# Side-chain requirements of a minibinder against a bacterial PilZ domain-containing protein

The target was a bacterial protein containing a PilZ domain. Its binding site consisted mainly of β-strands and neighboring loops, and the binder was a helical miniprotein of 69 residues.

Target sequence: MNMDERRDFVRLKKRIKVMYKVIVDRFASTAVPPNITYTDTLSGNGMTFMSAKKIDEGVKLDITFEIEDGKKQGIDTAGVVLGSKQLDGGEHEIRVKFTDIDEPQKDRLARYVMREQVKTKKK

Starting binder sequence: MSEKEKVKKVEEEIKRLIDEDAEDKIRNVDELIEKYGISEEDAENLRLLYNFLKGVKKRGVKEIVEKYQ

All structures and binding effects described here were computed, and none was measured. Each design was made from the best design so far and compared with it.

## Helix 3 and the target's strands

The first design, L48N, gave a large predicted loss. In the starting design, binder L48 lay on helix 3 against target K17, M19, T64, F65 and E66. With asparagine, the binder could no longer be placed reliably. A shorter, polar amide probably could not replace leucine's nonpolar contact with this patch.

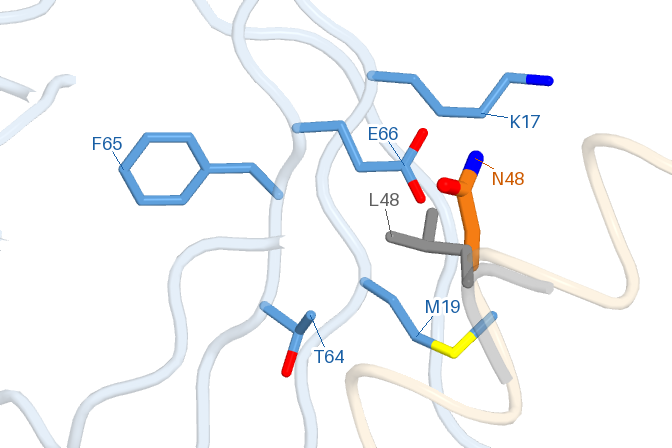
L48N laid onto the earlier pose near target K17, M19, T64, F65 and E66, with the old side chain gray, the new one orange and target residues blue. Each close-up shows one of several predicted models, with close polar atoms joined by dashes; the discussion ignores those that don't recur across predictions.

R59E was strongly disfavored by the calculation. Binder R59 had formed salt bridges with target D62 and D76 and rested against R26, T77, A78 and D100, despite sharing the charge of R26. The variant had no dependable pose, plausibly because glutamate removed those bridges and brought negative charge into an acidic cluster.

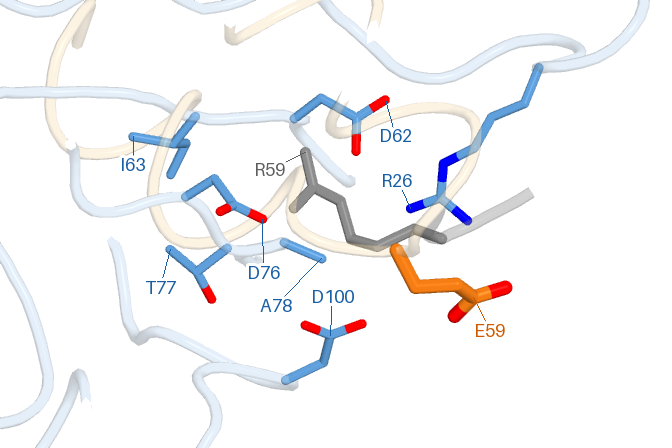
R59E laid onto the earlier pose, with target R26, D62, D76 and D100 among the residues drawn.

I64R left predicted binding about the same. Arginine lay against target F27 as isoleucine had, perhaps using the nonpolar stem of its side chain. A hydrogen bond also appeared between binder N51 and target E66, with no evident benefit.

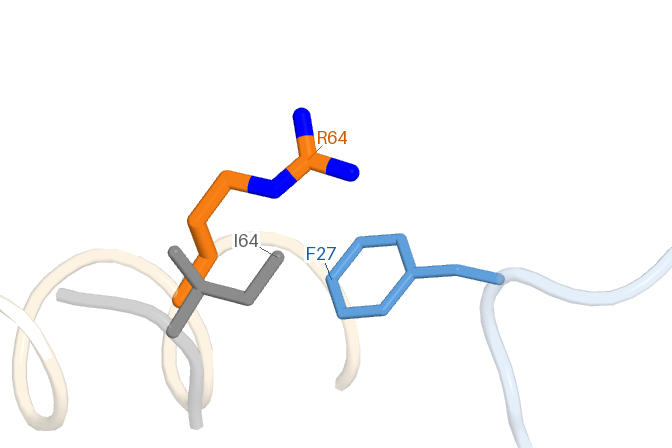
I64R beside target F27.

N51E also made no appreciable difference to the prediction. Binder N51 had only grazed target T64, E66 and G74, and glutamate was similarly distant from T64, Q73 and G74. Binder V56 and R59 lost contact with target R26, which suggested that those contacts were dispensable.

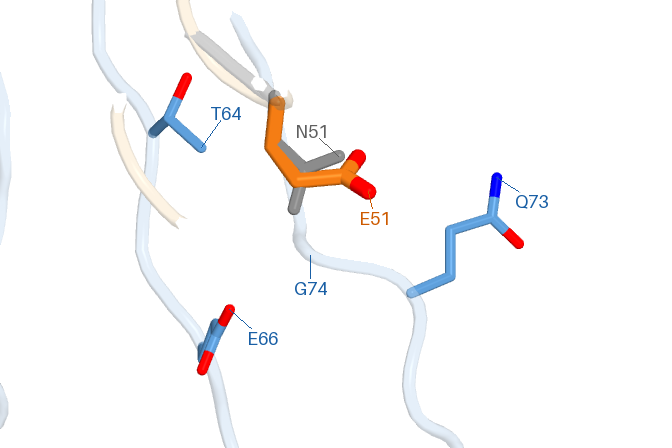
N51E near target T64, E66, Q73 and G74.

Combining K15F with F52V produced a much poorer predicted binder, with an uncertain placement. Binder K15, on helix 1, had scarcely reached target A31, whereas F52 had covered M19, Y20, K21, P34, D62 and T64. Loss of the broad aromatic ring was the likelier cause, although the two edits were not separated.

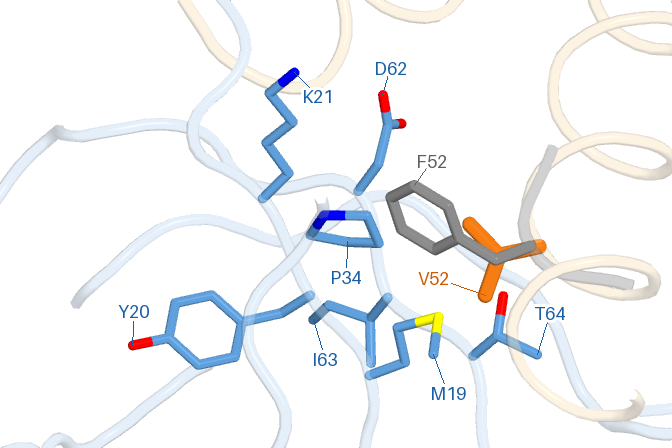
F52V laid onto the earlier pose, with target M19, Y20, K21, P34 and T64 among the residues drawn.

L48V brought a large predicted loss, and the pose was no longer well defined. Valine is nonpolar, but it is shorter than leucine and less suited to a helix. Together with L48N, this suggested that the patch around target M19 and F65 needed leucine's reach and shape as well as its hydrophobicity.

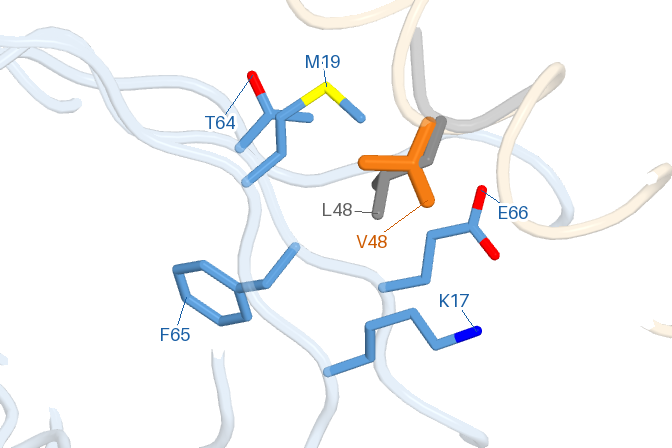
L48V laid onto the earlier pose near target K17, M19, T64, F65 and E66.

The design with N51R and F52A was heavily disfavored by the calculation and gave no trustworthy complex. Binder N51 had been marginal to the interface, while alanine removed the entire ring that F52 had spread over target M19, P34 and T64. This again pointed to F52, though a contribution from the new arginine could not be excluded.

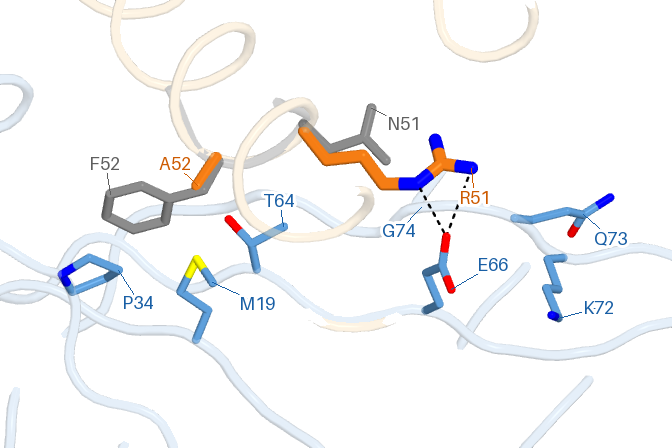
F52A and N51R, with target M19, P34, T64 and E66 among the residues drawn.

## The end of helix 3 near target R26

R59E together with E63K gave a large predicted loss and no reliable pose. The pair reversed both the charge that had bridged target D62 and D76 and the charge that had bridged target R26. R59E alone had been enough for such a loss, so the result showed only that E63K did not compensate.

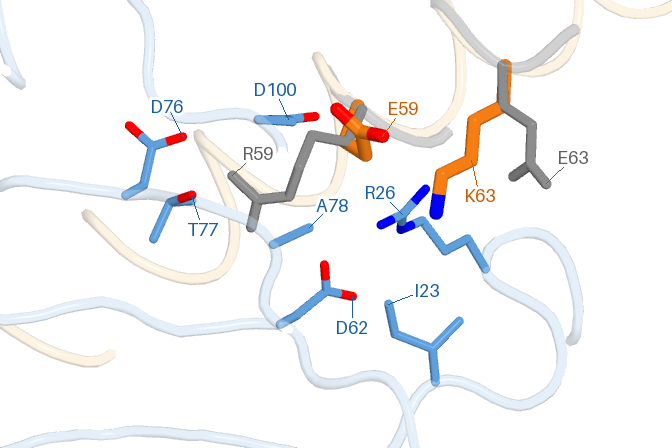
R59E and E63K laid onto the earlier pose near target residues including R26, D62, D76 and D100.

With E63A, predicted binding was essentially unchanged. The salt bridge from binder E63 to target R26 disappeared, and alanine touched F27 instead. Elsewhere, binder K58 gained a salt bridge to target D102 and V56 lost contact with R26. The E63 bridge thus seemed expendable, although the new contacts may have offset its loss. The starting design remained the best design so far.

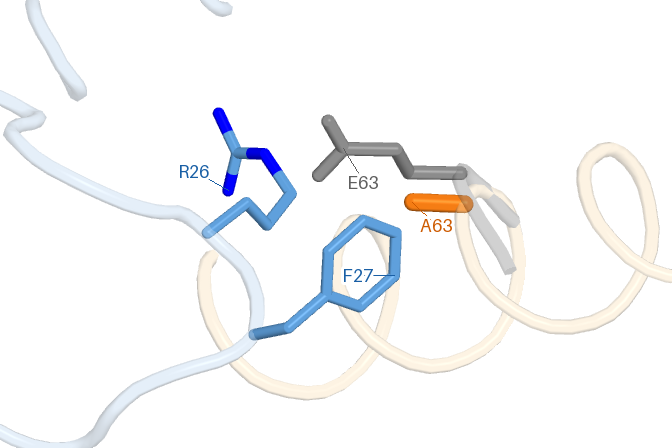
E63A near target R26 and F27.

## Helix 2 and target K72

The edits R27E and D30L together gave a large predicted gain. Neither original residue, both on binder helix 2, had made steady contact with the target. E27 now lay against target K72 and formed a salt bridge with it, while L30 nestled against the same lysine. On helix 3, binder E44 added close contact with target K17, and R47 gained a salt bridge to E66.

Lysine has a charged tip and a nonpolar stem, so an acid paired with a leucine plausibly suited both parts. Neither edit could be credited alone. Both were carried forward in what became the best design so far.

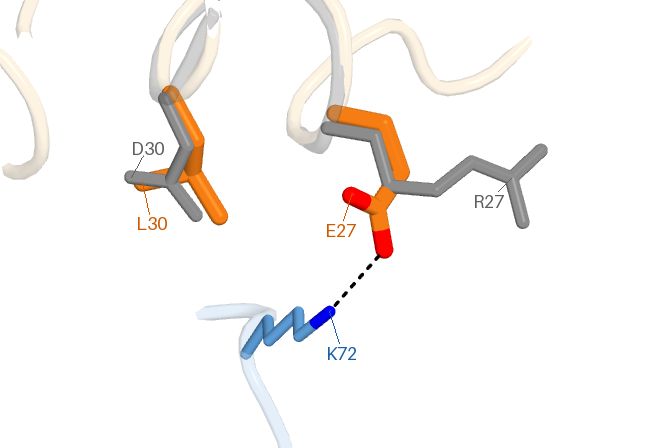
R27E and D30L beside target K72, with the old binder laid onto the new pose.

## Helix 3 at the acidic cluster and target K17

K58E made a much poorer predicted binder. In the best design so far, binder K58 formed salt bridges with target D76 and D102, whereas glutamate held no steady contact. The reversed charge was probably repelled by the same aspartates that had attracted lysine.

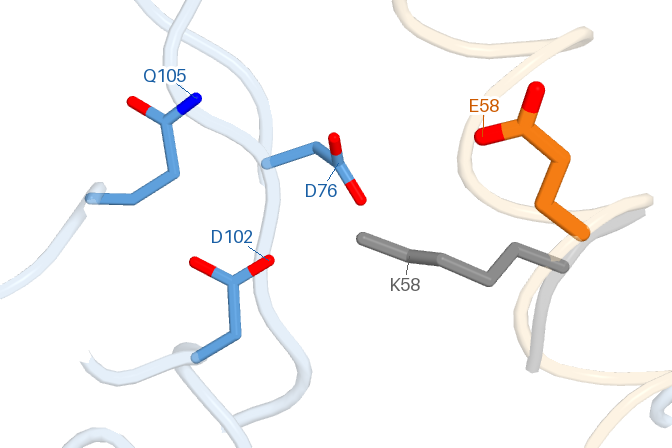
K58E near target D76, D102 and Q105.

The calculation also strongly disfavored R59M, for which no dependable pose emerged. Methionine retained a long, flexible side chain but could not reproduce the salt bridges from binder R59 to target D62 and D76. Since both a neutral and an acidic replacement had fared badly, arginine's positively charged head appeared to be the important feature.

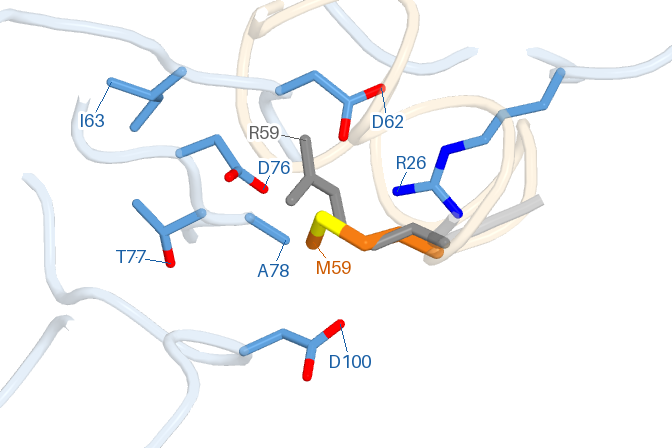
R59M laid onto the earlier pose, with target R26, D62, D76 and D100 among the residues drawn.

A large predicted loss followed E27N with V56P, and the binder's position became uncertain. Asparagine removed the charge that had paired binder E27 with target K72. Proline replaced a valine that had touched target D62, and it may have distorted helix 3 between F52 and R59. Either edit could have been responsible.

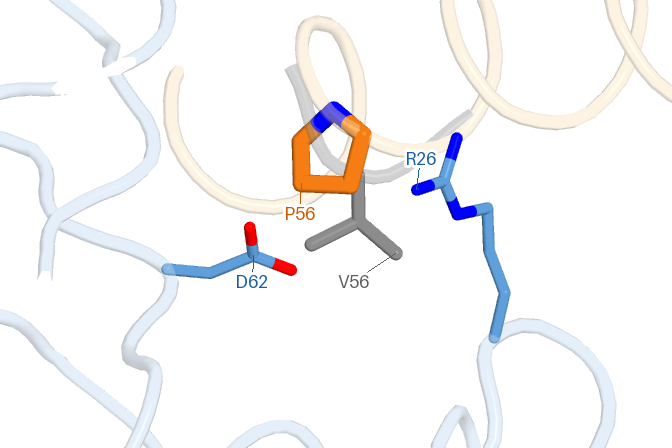
V56P near target R26 and D62.

E44R with L48K was likewise a far poorer predicted binder, without a settled pose. Binder E44 had formed a salt bridge with target K17, though it also lay near the like-charged E66, and L48 had contacted K17, M19, T64 and F65. The edits placed positive charges beside K17, one of them on a largely nonpolar patch. Given the earlier results at position 48, L48K may have sufficed, leaving the role of E44 unresolved.

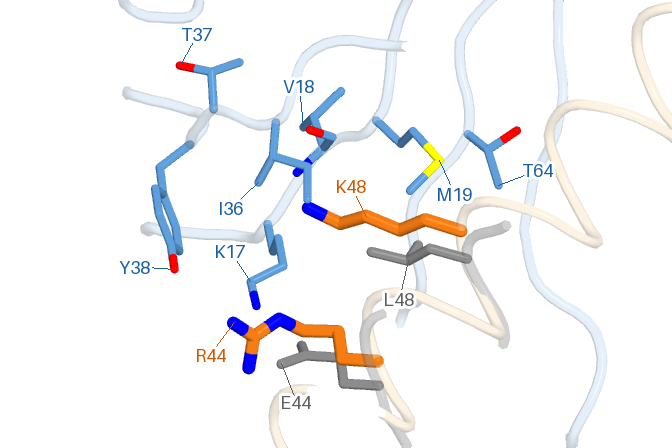
L48K and E44R laid onto the earlier pose, with target K17, M19 and T64 among the residues drawn.

## Along helix 3 and around the start of helix 2

N51Y was neither favored nor disfavored by the calculation. Asparagine had only brushed target T64, G74 and D76, while tyrosine reached far enough to rest on G74. Binder E40 also gained a salt bridge to target K72. As with N51E, the position seemed to accept different chemistry without rewarding it.

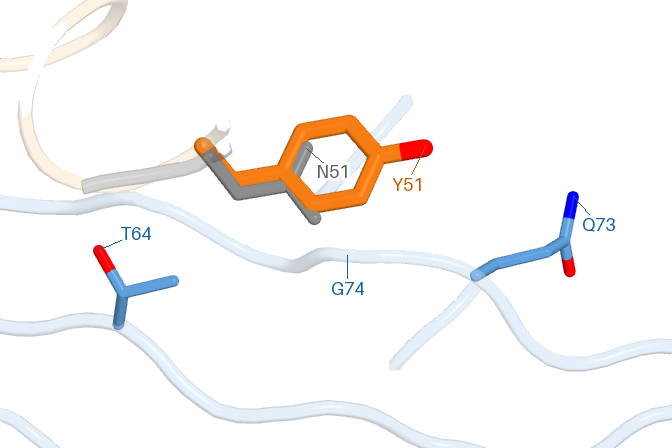
N51Y near target T64, Q73 and G74.

Predicted binding held steady with V61H. Binder V61 had lain just within reach of target F27, whereas histidine contacted I23 and formed a hydrogen bond with D62. Binder E63 also moved against target R26. The added contacts brought no net benefit, possibly because partly burying polar groups carried a cost.

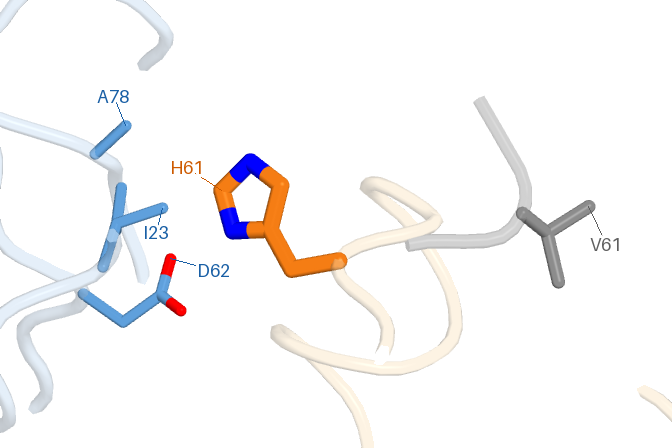
V61H near target I23, D62 and A78, with the old binder laid onto the new pose.

A22D was a better predicted binder. Position 22 lay in the binder loop preceding helix 2, and neither alanine nor aspartate touched the target steadily, so the contacts did not explain the gain. An effect on the loop's shape or on overall charge was possible but untested. The edit joined R27E and D30L in the best design so far.

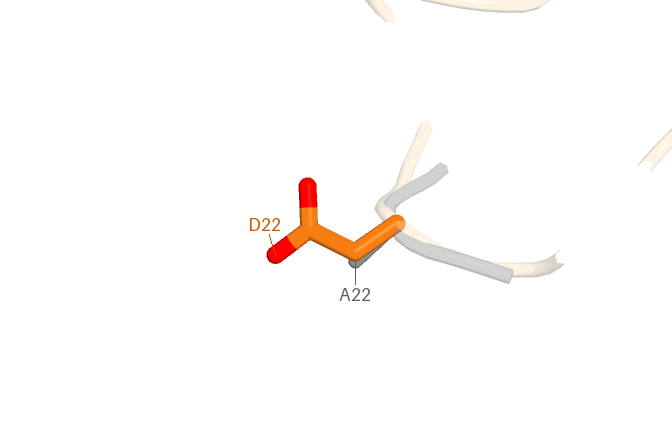
A22D, with no target residue close enough to be drawn.

G55T caused a large predicted loss. Binder G55 had only skimmed target D76, while threonine pressed against it and formed a hydrogen bond. However, binder I26 lost contact with target K72, K58 lost its salt bridge to D102, and R59 lost contact with A78. The branched side chain may have crowded a close approach of helix 3, unsettling more than it added.

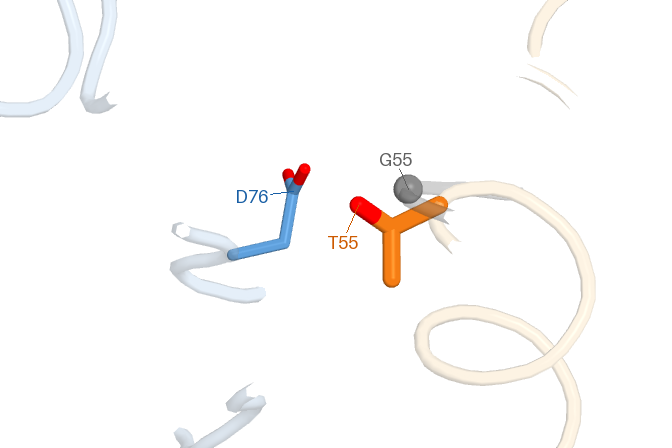
G55T beside target D76.

I26V had no clear effect on predicted binding and was not carried forward. On helix 2, valine kept the contacts that isoleucine had made with target K72 and Q73, and binder N51 gained a hydrogen bond to the backbone of target G74. Isoleucine's extra carbon appeared unnecessary there.

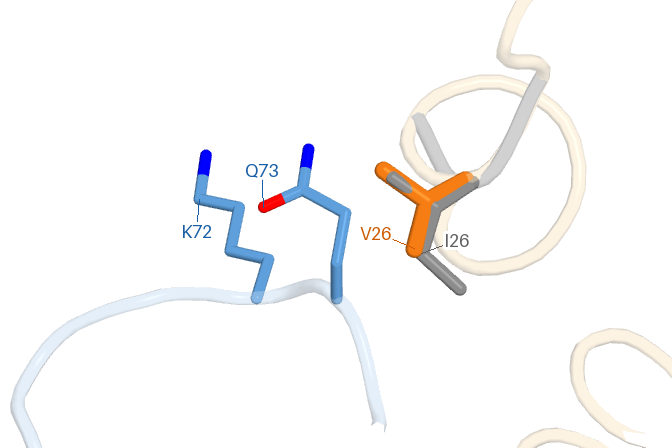
I26V beside target K72 and Q73.

## The complete interface

The best design overall carried A22D, R27E and D30L. It was a much better predicted binder than the starting design, and its interface was modelled with confidence.

Final binder sequence: MSEKEKVKKVEEEIKRLIDEDDEDKIENVLELIEKYGISEEDAENLRLLYNFLKGVKKRGVKEIVEKYQ

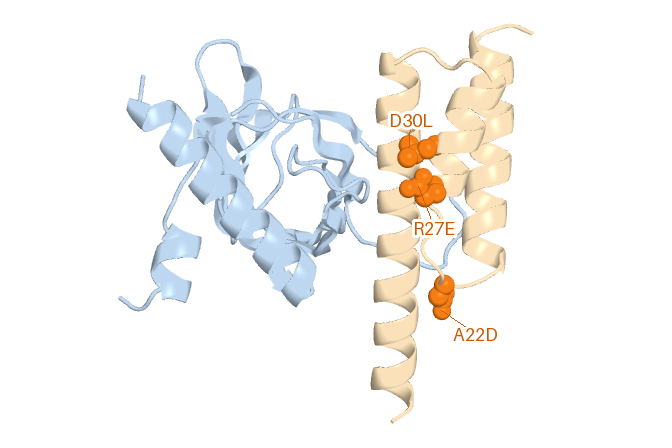
The final complex, with the target pale blue, the binder pale orange and the side chains that differ from the start shown as orange spheres.

The predictions favored a nonpolar center on binder helix 3, with leucine at 48 against target M19 and F65, and probably a large aromatic residue at 52 over M19, P34 and T64. Beside it, they favored positive side chains, K58 and R59, facing the target's acidic D62, D76 and D102, with glycine at 55 apparently leaving room for the helix to approach. On helix 2, the favored combination was glutamate at 27 and leucine at 30 against target K72, while aspartate at 22 helped without a steady contact. Binder E44 and R47 also paired with target K17 and E66, though neither was tested alone.

Binder positions 26, 51, 61, 63 and 64 tolerated the single edits tried, and extra contacts there did not ensure a predicted gain. The calculations argued for avoiding shorter or polar residues at 48, an acid at 58, loss of the positive charge at 59 and added bulk at 55. Less directly, because these came only in paired edits, they also argued against small residues at 52 and proline at 56.